The surface this binder covers combines a helical face, the strands beside it and the adjoining loops, with hydrophobic side chains lying among charged ones. It belongs to a barstar (barnase inhibitor) domain-containing protein from a Flavobacteriales bacterium.

The target sequence, possibly one domain of that protein: MDSITVMLDGTDVPNLRLFFKEIVKELQFPRYTNNIQTFEEQINDLSWLNGDKVRISISNAKNFLIEEDQQIRKTILGILLAAMENDQASSPILVIVSKD

The starting binder, a 116-residue nanobody: QVQLVESGGGLVQPGGRLRLSCAASGFTLGIRLRQWYRQSPGTERELVAAITAVRGKTDYGDSVKGRFTISRDNAKTTVYLEMNSLKPEDTATYYCSALDADGTYWGRGTQVTVSS

All structures and effects on binding here are computed predictions, not laboratory measurements. Numbering runs sequentially along each chain, without an antibody scheme, and CDR1 to CDR3 are the nanobody's binding loops. Residues belong to the binder unless marked as the target's. Each candidate is built from, and compared with, the best design so far, called the baseline.

## Candidate 1

Do Ala101Asn and Asp102Phe bring about stronger binding than the starting design's? No, predicted binding is about the same. In CDR3, Ala101 rests against target Lys74, whereas asparagine only grazes the helix. Phe102 gives up aspartate's salt bridge to that lysine, but packs against it and makes a backbone hydrogen bond to target Arg73. The gains and losses may cancel, and neither substitution is kept.

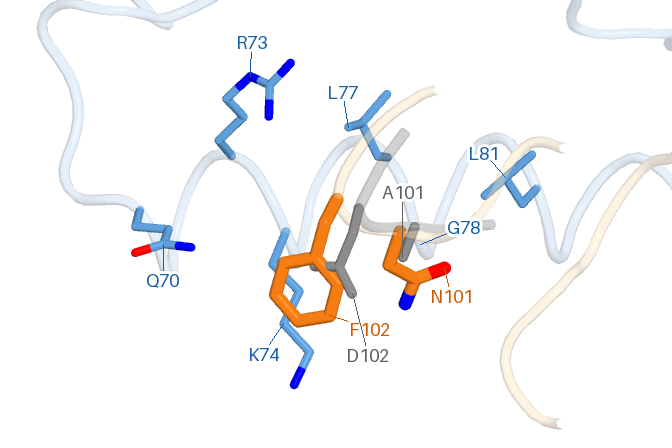
Ala101Asn and Asp102Phe near target Arg73 and Lys74, with old side chains gray, new ones orange and target residues blue. Each close-up shows one of several predicted models, with close polar atoms joined by dashes; the text follows the consensus of the predictions, so the two can differ.

## Candidate 2

Do Arg32Tyr and Val54Pro cost us anything in binding? Yes, predicted binding falls sharply. In the baseline, Arg32 in CDR1 lies against target Leu81, and the backbone of Val54 in CDR2 hydrogen-bonds to target Glu85. The candidate cannot be placed reliably on the target. Proline has no backbone NH to donate, which could break that bond, but either substitution may be responsible.

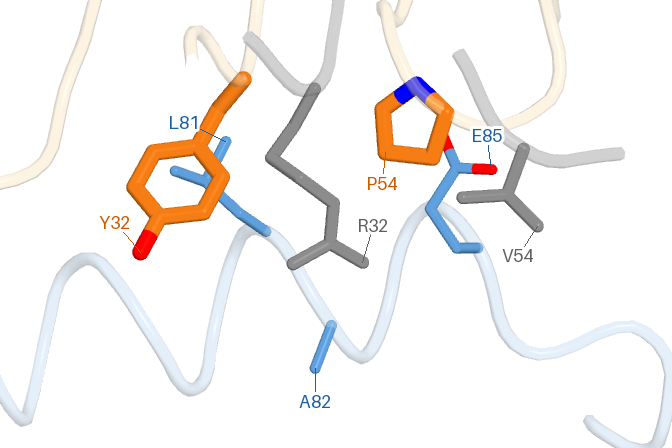
Arg32Tyr and Val54Pro with target Leu81, Ala82 and Glu85.

## Candidate 3

Would ordering Arg55Asn with Leu99Tyr give me a better binder? No, a far worse one is predicted. The binder's Arg55 hydrogen-bonds with target Glu85 and forms a salt bridge with target Asp87, while Leu99 in CDR3 nestles against target Leu81, Val95 and Val97. No dependable arrangement emerges for the candidate. Losing the charge or crowding the hydrophobic patch could each explain this.

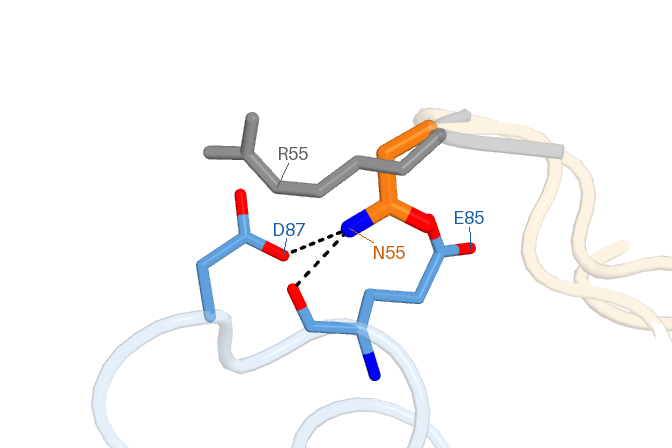
Arg55Asn beside target Glu85 and Asp87.

## Candidate 4

Does Gln35Asp strengthen binding? No, modelled binding weakens greatly. Gln35 in CDR1 only brushes target Ile96, yet replacing it leaves the binder's placement uncertain. A shorter, charged side chain is probably costly to bury beside this hydrophobic strand, so a light contact need not mean a position is free to change.

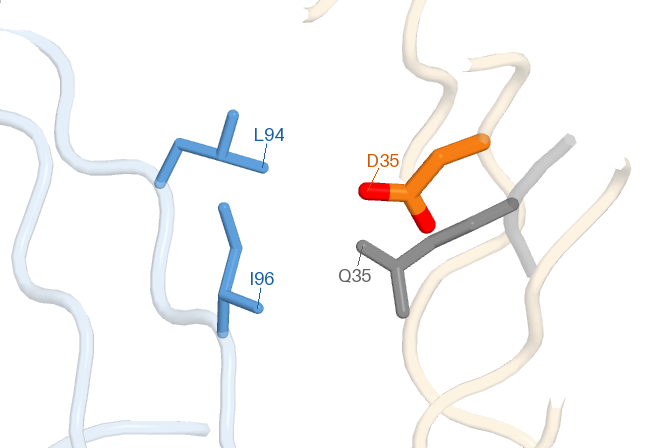
Gln35Asp near target Leu94 and Ile96.

## Candidate 5

Does Ala101Glu cost any binding? No, it gains predicted binding and enters the baseline. Alanine packs only against target Lys74, while glutamate also reaches target Gly78 and Leu81. The longer side chain seems to cover the helix better. Its charge may suit the nearby lysine too, although no salt bridge appears.

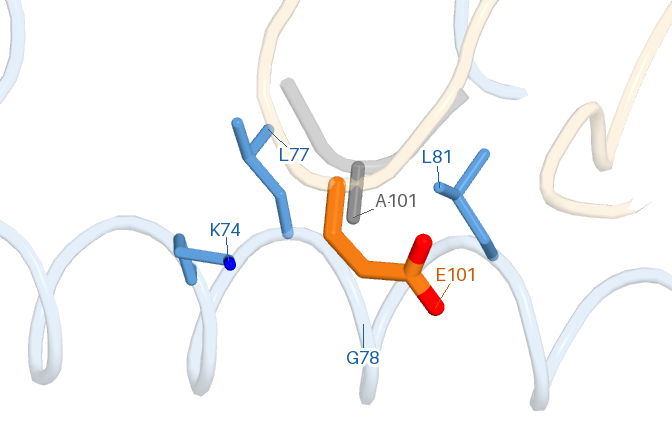
Ala101Glu with target Lys74, Gly78 and Leu81.

## Candidate 6

Would Leu33Ile give me a better binder than I have now? No, an equivalent one is expected, so leucine stays. Both side chains at this CDR1 position sit against target Met84 and Leu94. Moving the branch point without changing size or hydrophobicity apparently matters little.

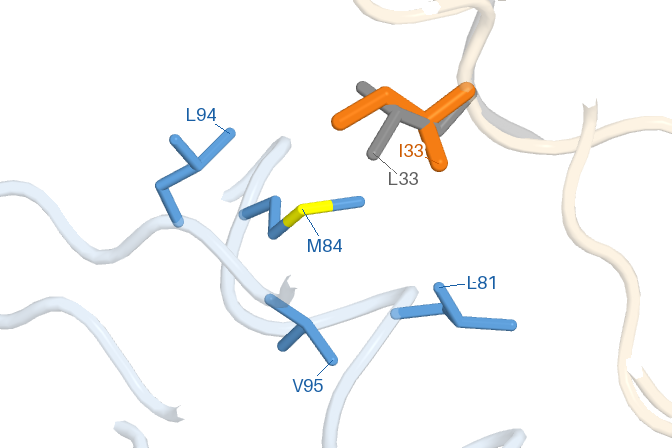
Leu33Ile beside target Met84 and Leu94.

## Candidate 7

Does Val54Phe bring stronger binding than the baseline's? No, computed binding roughly matches it, and valine stays. Phenylalanine keeps both the packing against target Glu85 and the backbone hydrogen bond to it. The larger ring finds no new partner, which suggests that the main chain does much of the work here.

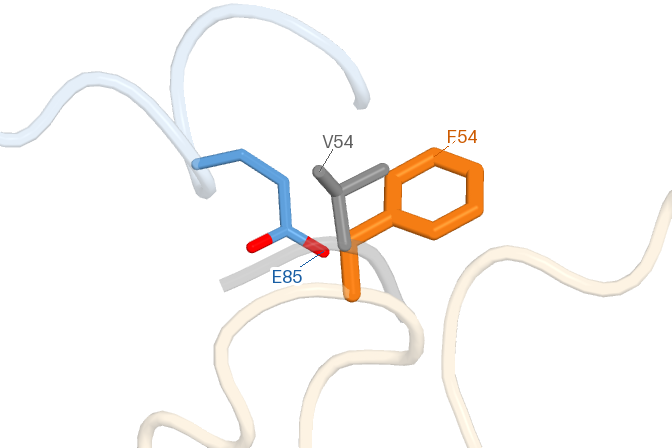
Val54Phe beside target Glu85.

## Candidate 8

Do we lose any binding with Leu33Ser and Val54Lys? No, predicted binding improves, and both join the baseline. Ser33 gives up leucine's packing and merely grazes target Met84, while Lys54 keeps valine's contacts with target Glu85.

Elsewhere, Gln35 gains a hydrogen bond to the backbone of target Val95, Leu99 packs against that valine, and Lys57 meets target Glu85. A smaller residue at 33 may let its neighbours settle closer, but the two substitutions' effects cannot be separated.

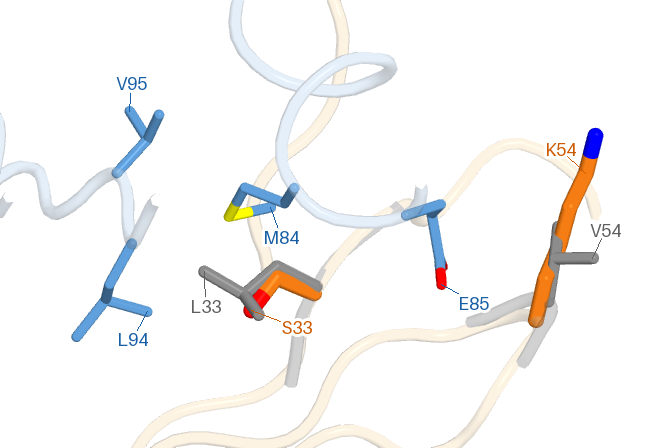
Leu33Ser and Val54Lys with target Met84, Glu85, Leu94 and Val95.

## Candidate 9

Would ordering Gly56Asp with Asp102Ala get me a better binder? No, the prediction is far worse. Ala102 preserves the backbone hydrogen bond to target Arg73. Asp56, however, loses glycine's faint contact with target Glu85, and Thr52, Ala53 and Arg55 lose hydrogen bonds to that glutamate. This points to charge repulsion or a distorted CDR2, though Gly56Asp is not tested alone.

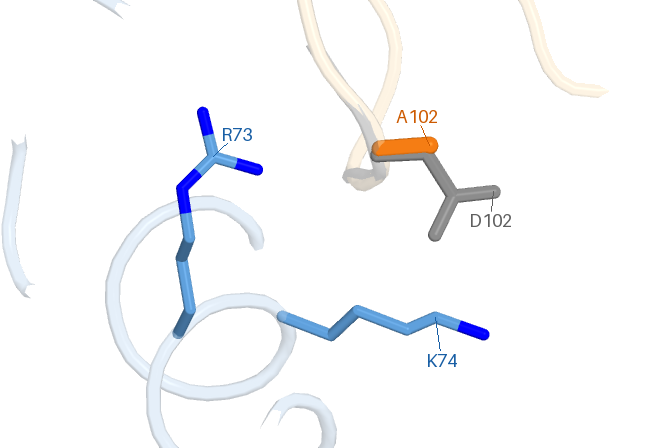
Asp102Ala near target Arg73 and Lys74.

## Candidate 10

Does Arg32Thr make binding stronger? No, it weakens in the prediction. Arginine leans on target Leu81, whereas threonine finds no lasting contact, probably because it is too short. Gln35 also loses its bond to the backbone of target Val95, and Thr52 and Lys57 stop packing against target Glu85.

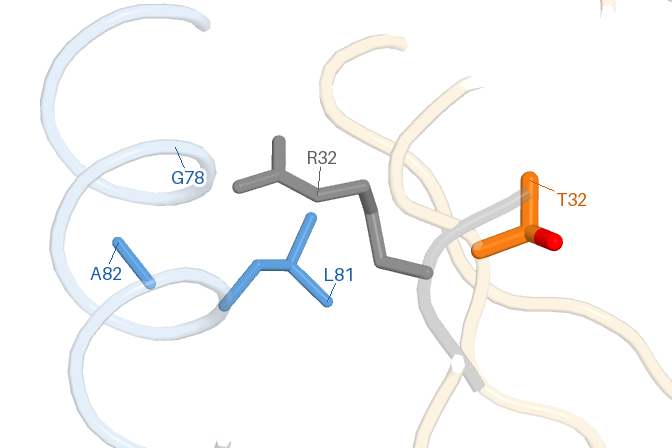
Arg32Thr with target Gly78, Leu81 and Ala82.

## Candidate 11

Does Gly103Arg cost us anything? Yes, some modelled binding is lost. This CDR3 glycine skims target Leu77, while arginine holds no steady contact. Glu101 and Asp102 gain packing on the target's helix, but Leu99 loses target Val95 and Thr104 loses target Val97. The loop may be shifting away from the strand to accommodate a side chain.

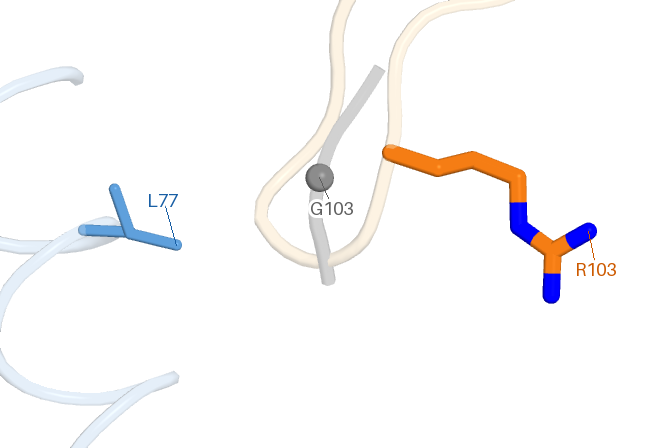
Gly103Arg near target Leu77.

## Candidate 12

Would I get a better binder from Thr104Ile? No, a comparable one is predicted, and the baseline stands. Either side chain at this CDR3 position rests on target Val97, though with isoleucine Leu99 loses its own contact there. Extra hydrophobicity seems to bring no net benefit.

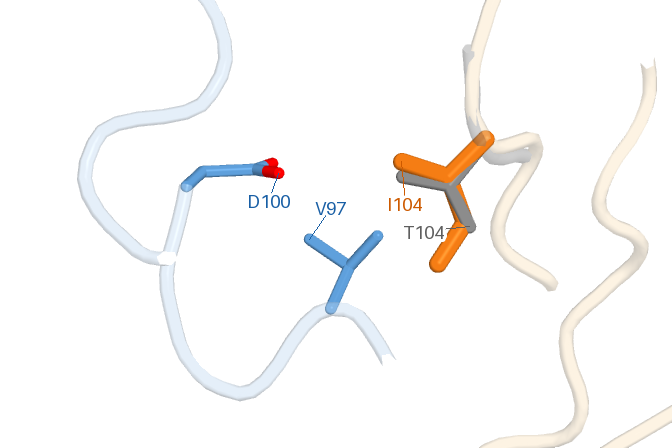
Thr104Ile with target Val97 and Asp100.

## Candidate 13

Do Arg32Tyr and Thr104Asn produce stronger binding? No, computed binding weakens. Asn104 stays against target Val97 and adds a hydrogen bond to target Asp100, but Tyr32 loses arginine's contact with target Leu81. Glu101 shifts from target Gly78 to target Leu77, Thr52 stops packing on target Glu85, and Asp102 loses its bond to target Arg73. Given the threonine result, removing Arg32 is the likelier cause.

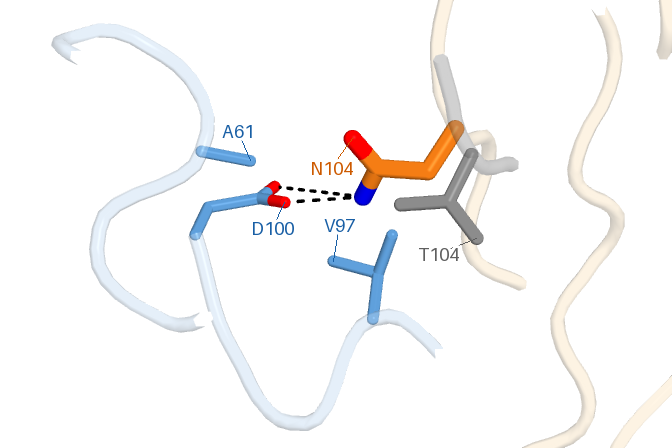
Thr104Asn with target Ala61, Val97 and Asp100.

## Candidate 14

Is there a binding cost to Arg32Ile? Yes, a large one is predicted, and the complex has no trustworthy arrangement. Isoleucine might seem a natural partner for target Leu81, which arginine packs against. Yet hydrophobicity is evidently not enough, and the results at this position suggest that arginine's reach, flexibility or charge matters.

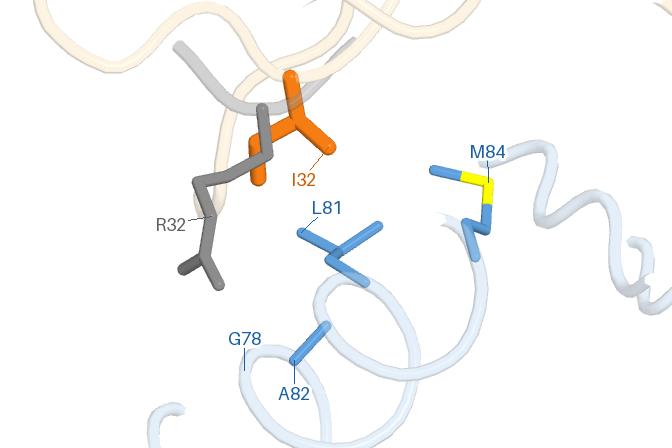
Arg32Ile near target Leu81, Ala82 and Met84.

## Candidate 15

Would Thr52Arg with Glu101Gly be a better binder to order? No, it is expected to be far worse. Thr52 in CDR2 fits against target Met84 and Glu85 and hydrogen-bonds to the latter, while Glu101 covers target Lys74 and Gly78. The candidate has no reliable placement. Arginine may overfill threonine's space, and glycine removes a side chain that helped earlier.

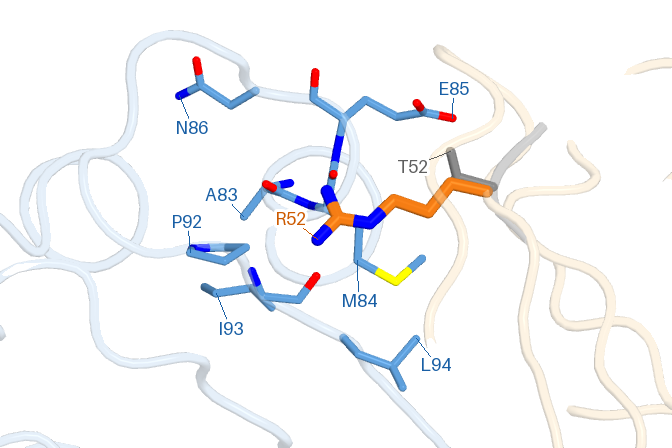
Thr52Arg laid onto the earlier design's pose, near target Met84, Glu85 and Leu94.

## Candidate 16

Does Asp59Asn bring about stronger binding? Yes, stronger binding is predicted, and this becomes the baseline. Asp59 in CDR2 forms salt bridges with the target's Lys53 and Arg55 and lies against target Leu94. Asparagine keeps only the packing, and the binder's Arg45 comes near the like-charged target Lys99. These contacts do not explain the gain, though a neutral amide may be easier to bury against leucine.

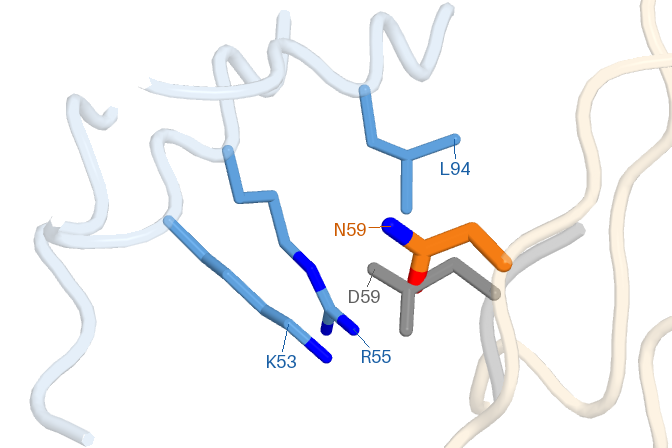
Asp59Asn with the target's Lys53, Arg55 and Leu94.

## Candidate 17

Do Lys54Tyr and Glu101Trp cost us binding? Yes, the modelled loss is large. Lys54 contacts target Glu85 and Glu101 lies along target Lys74 and Gly78, but their replacements cannot be located with confidence. Since position 54 tolerates phenylalanine in an earlier baseline, tryptophan crowding the helix is the more plausible cause.

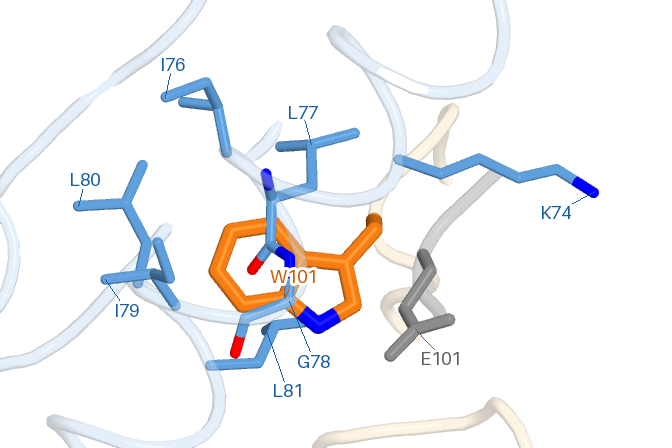
Glu101Trp laid onto the earlier design's pose, near target Lys74, Leu77, Gly78 and Leu81.

## Candidate 18

Would ordering Ser33Asp with Gly103Ile improve on my current binder? No, it is predicted to be much worse, with no convincing fit to the target. Ser33 and Gly103 make only glancing contact with target Met84 and Leu77, respectively. Aspartate may bury a charge near target Glu85, and isoleucine may disturb CDR3 as arginine seems to. Either could account for the result.

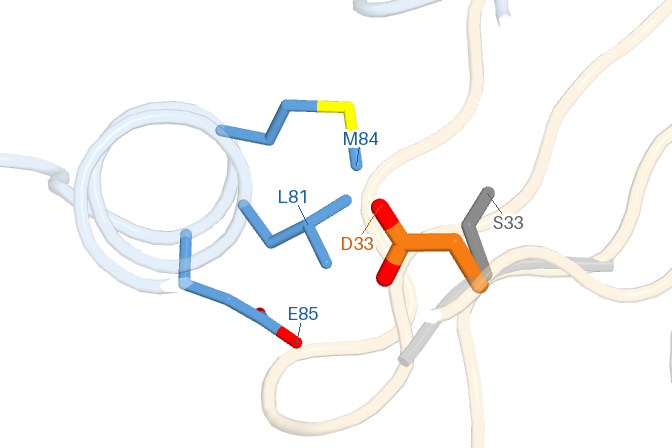
Ser33Asp laid onto the earlier design's pose, near target Leu81, Met84 and Glu85.

## Candidate 19

Do Leu29Gly and Thr104Ala give stronger binding than the baseline's? Yes, predicted binding strengthens, and both are kept. Position 29 in CDR1 has no stable target contact before or after, and Ala104 rests on target Val97 as threonine does. Arg45 is no longer in a like-charge encounter with target Lys99, while Leu99 loses target Val95. Reduced repulsion or a change in loop shape might help, but the contacts offer no clear explanation.

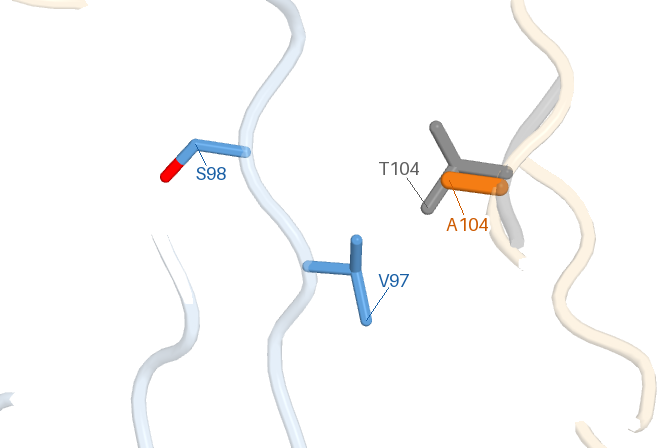
Thr104Ala beside target Val97 and Ser98.

## What does this target want from a binder?

The best design is candidate 19, which carries Leu29Gly, Leu33Ser, Val54Lys, Asp59Asn, Ala101Glu and Thr104Ala. It is predicted to bind far better than the start, with a confidently modelled interface.

Its sequence: QVQLVESGGGLVQPGGRLRLSCAASGFTGGIRSRQWYRQSPGTERELVAAITAKRGKTNYGDSVKGRFTISRDNAKTTVYLEMNSLKPEDTATYYCSALDEDGAYWGRGTQVTVSS

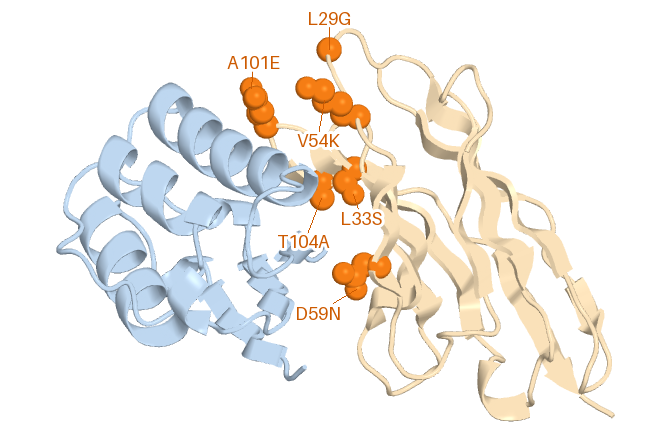
The final complex, with the target pale blue, the binder pale orange and side chains that differ from the start as orange spheres.

The predictions favor a CDR2 that holds target Glu85 through hydrogen bonds from Thr52 and the backbone of residues 53 to 55, while the binder's Arg55 and Lys57 pair with target Asp87. Position 54 accepts valine, phenylalanine or lysine, all of which keep that backbone bond.

On the helix, they favor the long Arg32 against target Leu81 and glutamate at 101 over target Lys74 and Gly78. Hydrophobic Leu99 bridges helix and strand. Along the target's strand from Leu94 to Val97, uncharged partners do well: Gln35 bonding to its backbone, framework Tyr37 and Leu47 packing on its side chains, asparagine at 59 and a small residue at 104.

They disfavor replacing Arg32, putting aspartate at 35 or adding bulk at Gly103. Paired substitutions also cast suspicion, less firmly, on aspartate at 33 or 56, proline at 54, asparagine at 55, and bulky residues at 52, 99 or 101. An extra hydrogen bond or salt bridge is no guarantee of better predicted binding, so each substitution is best judged by its effect on the whole interface.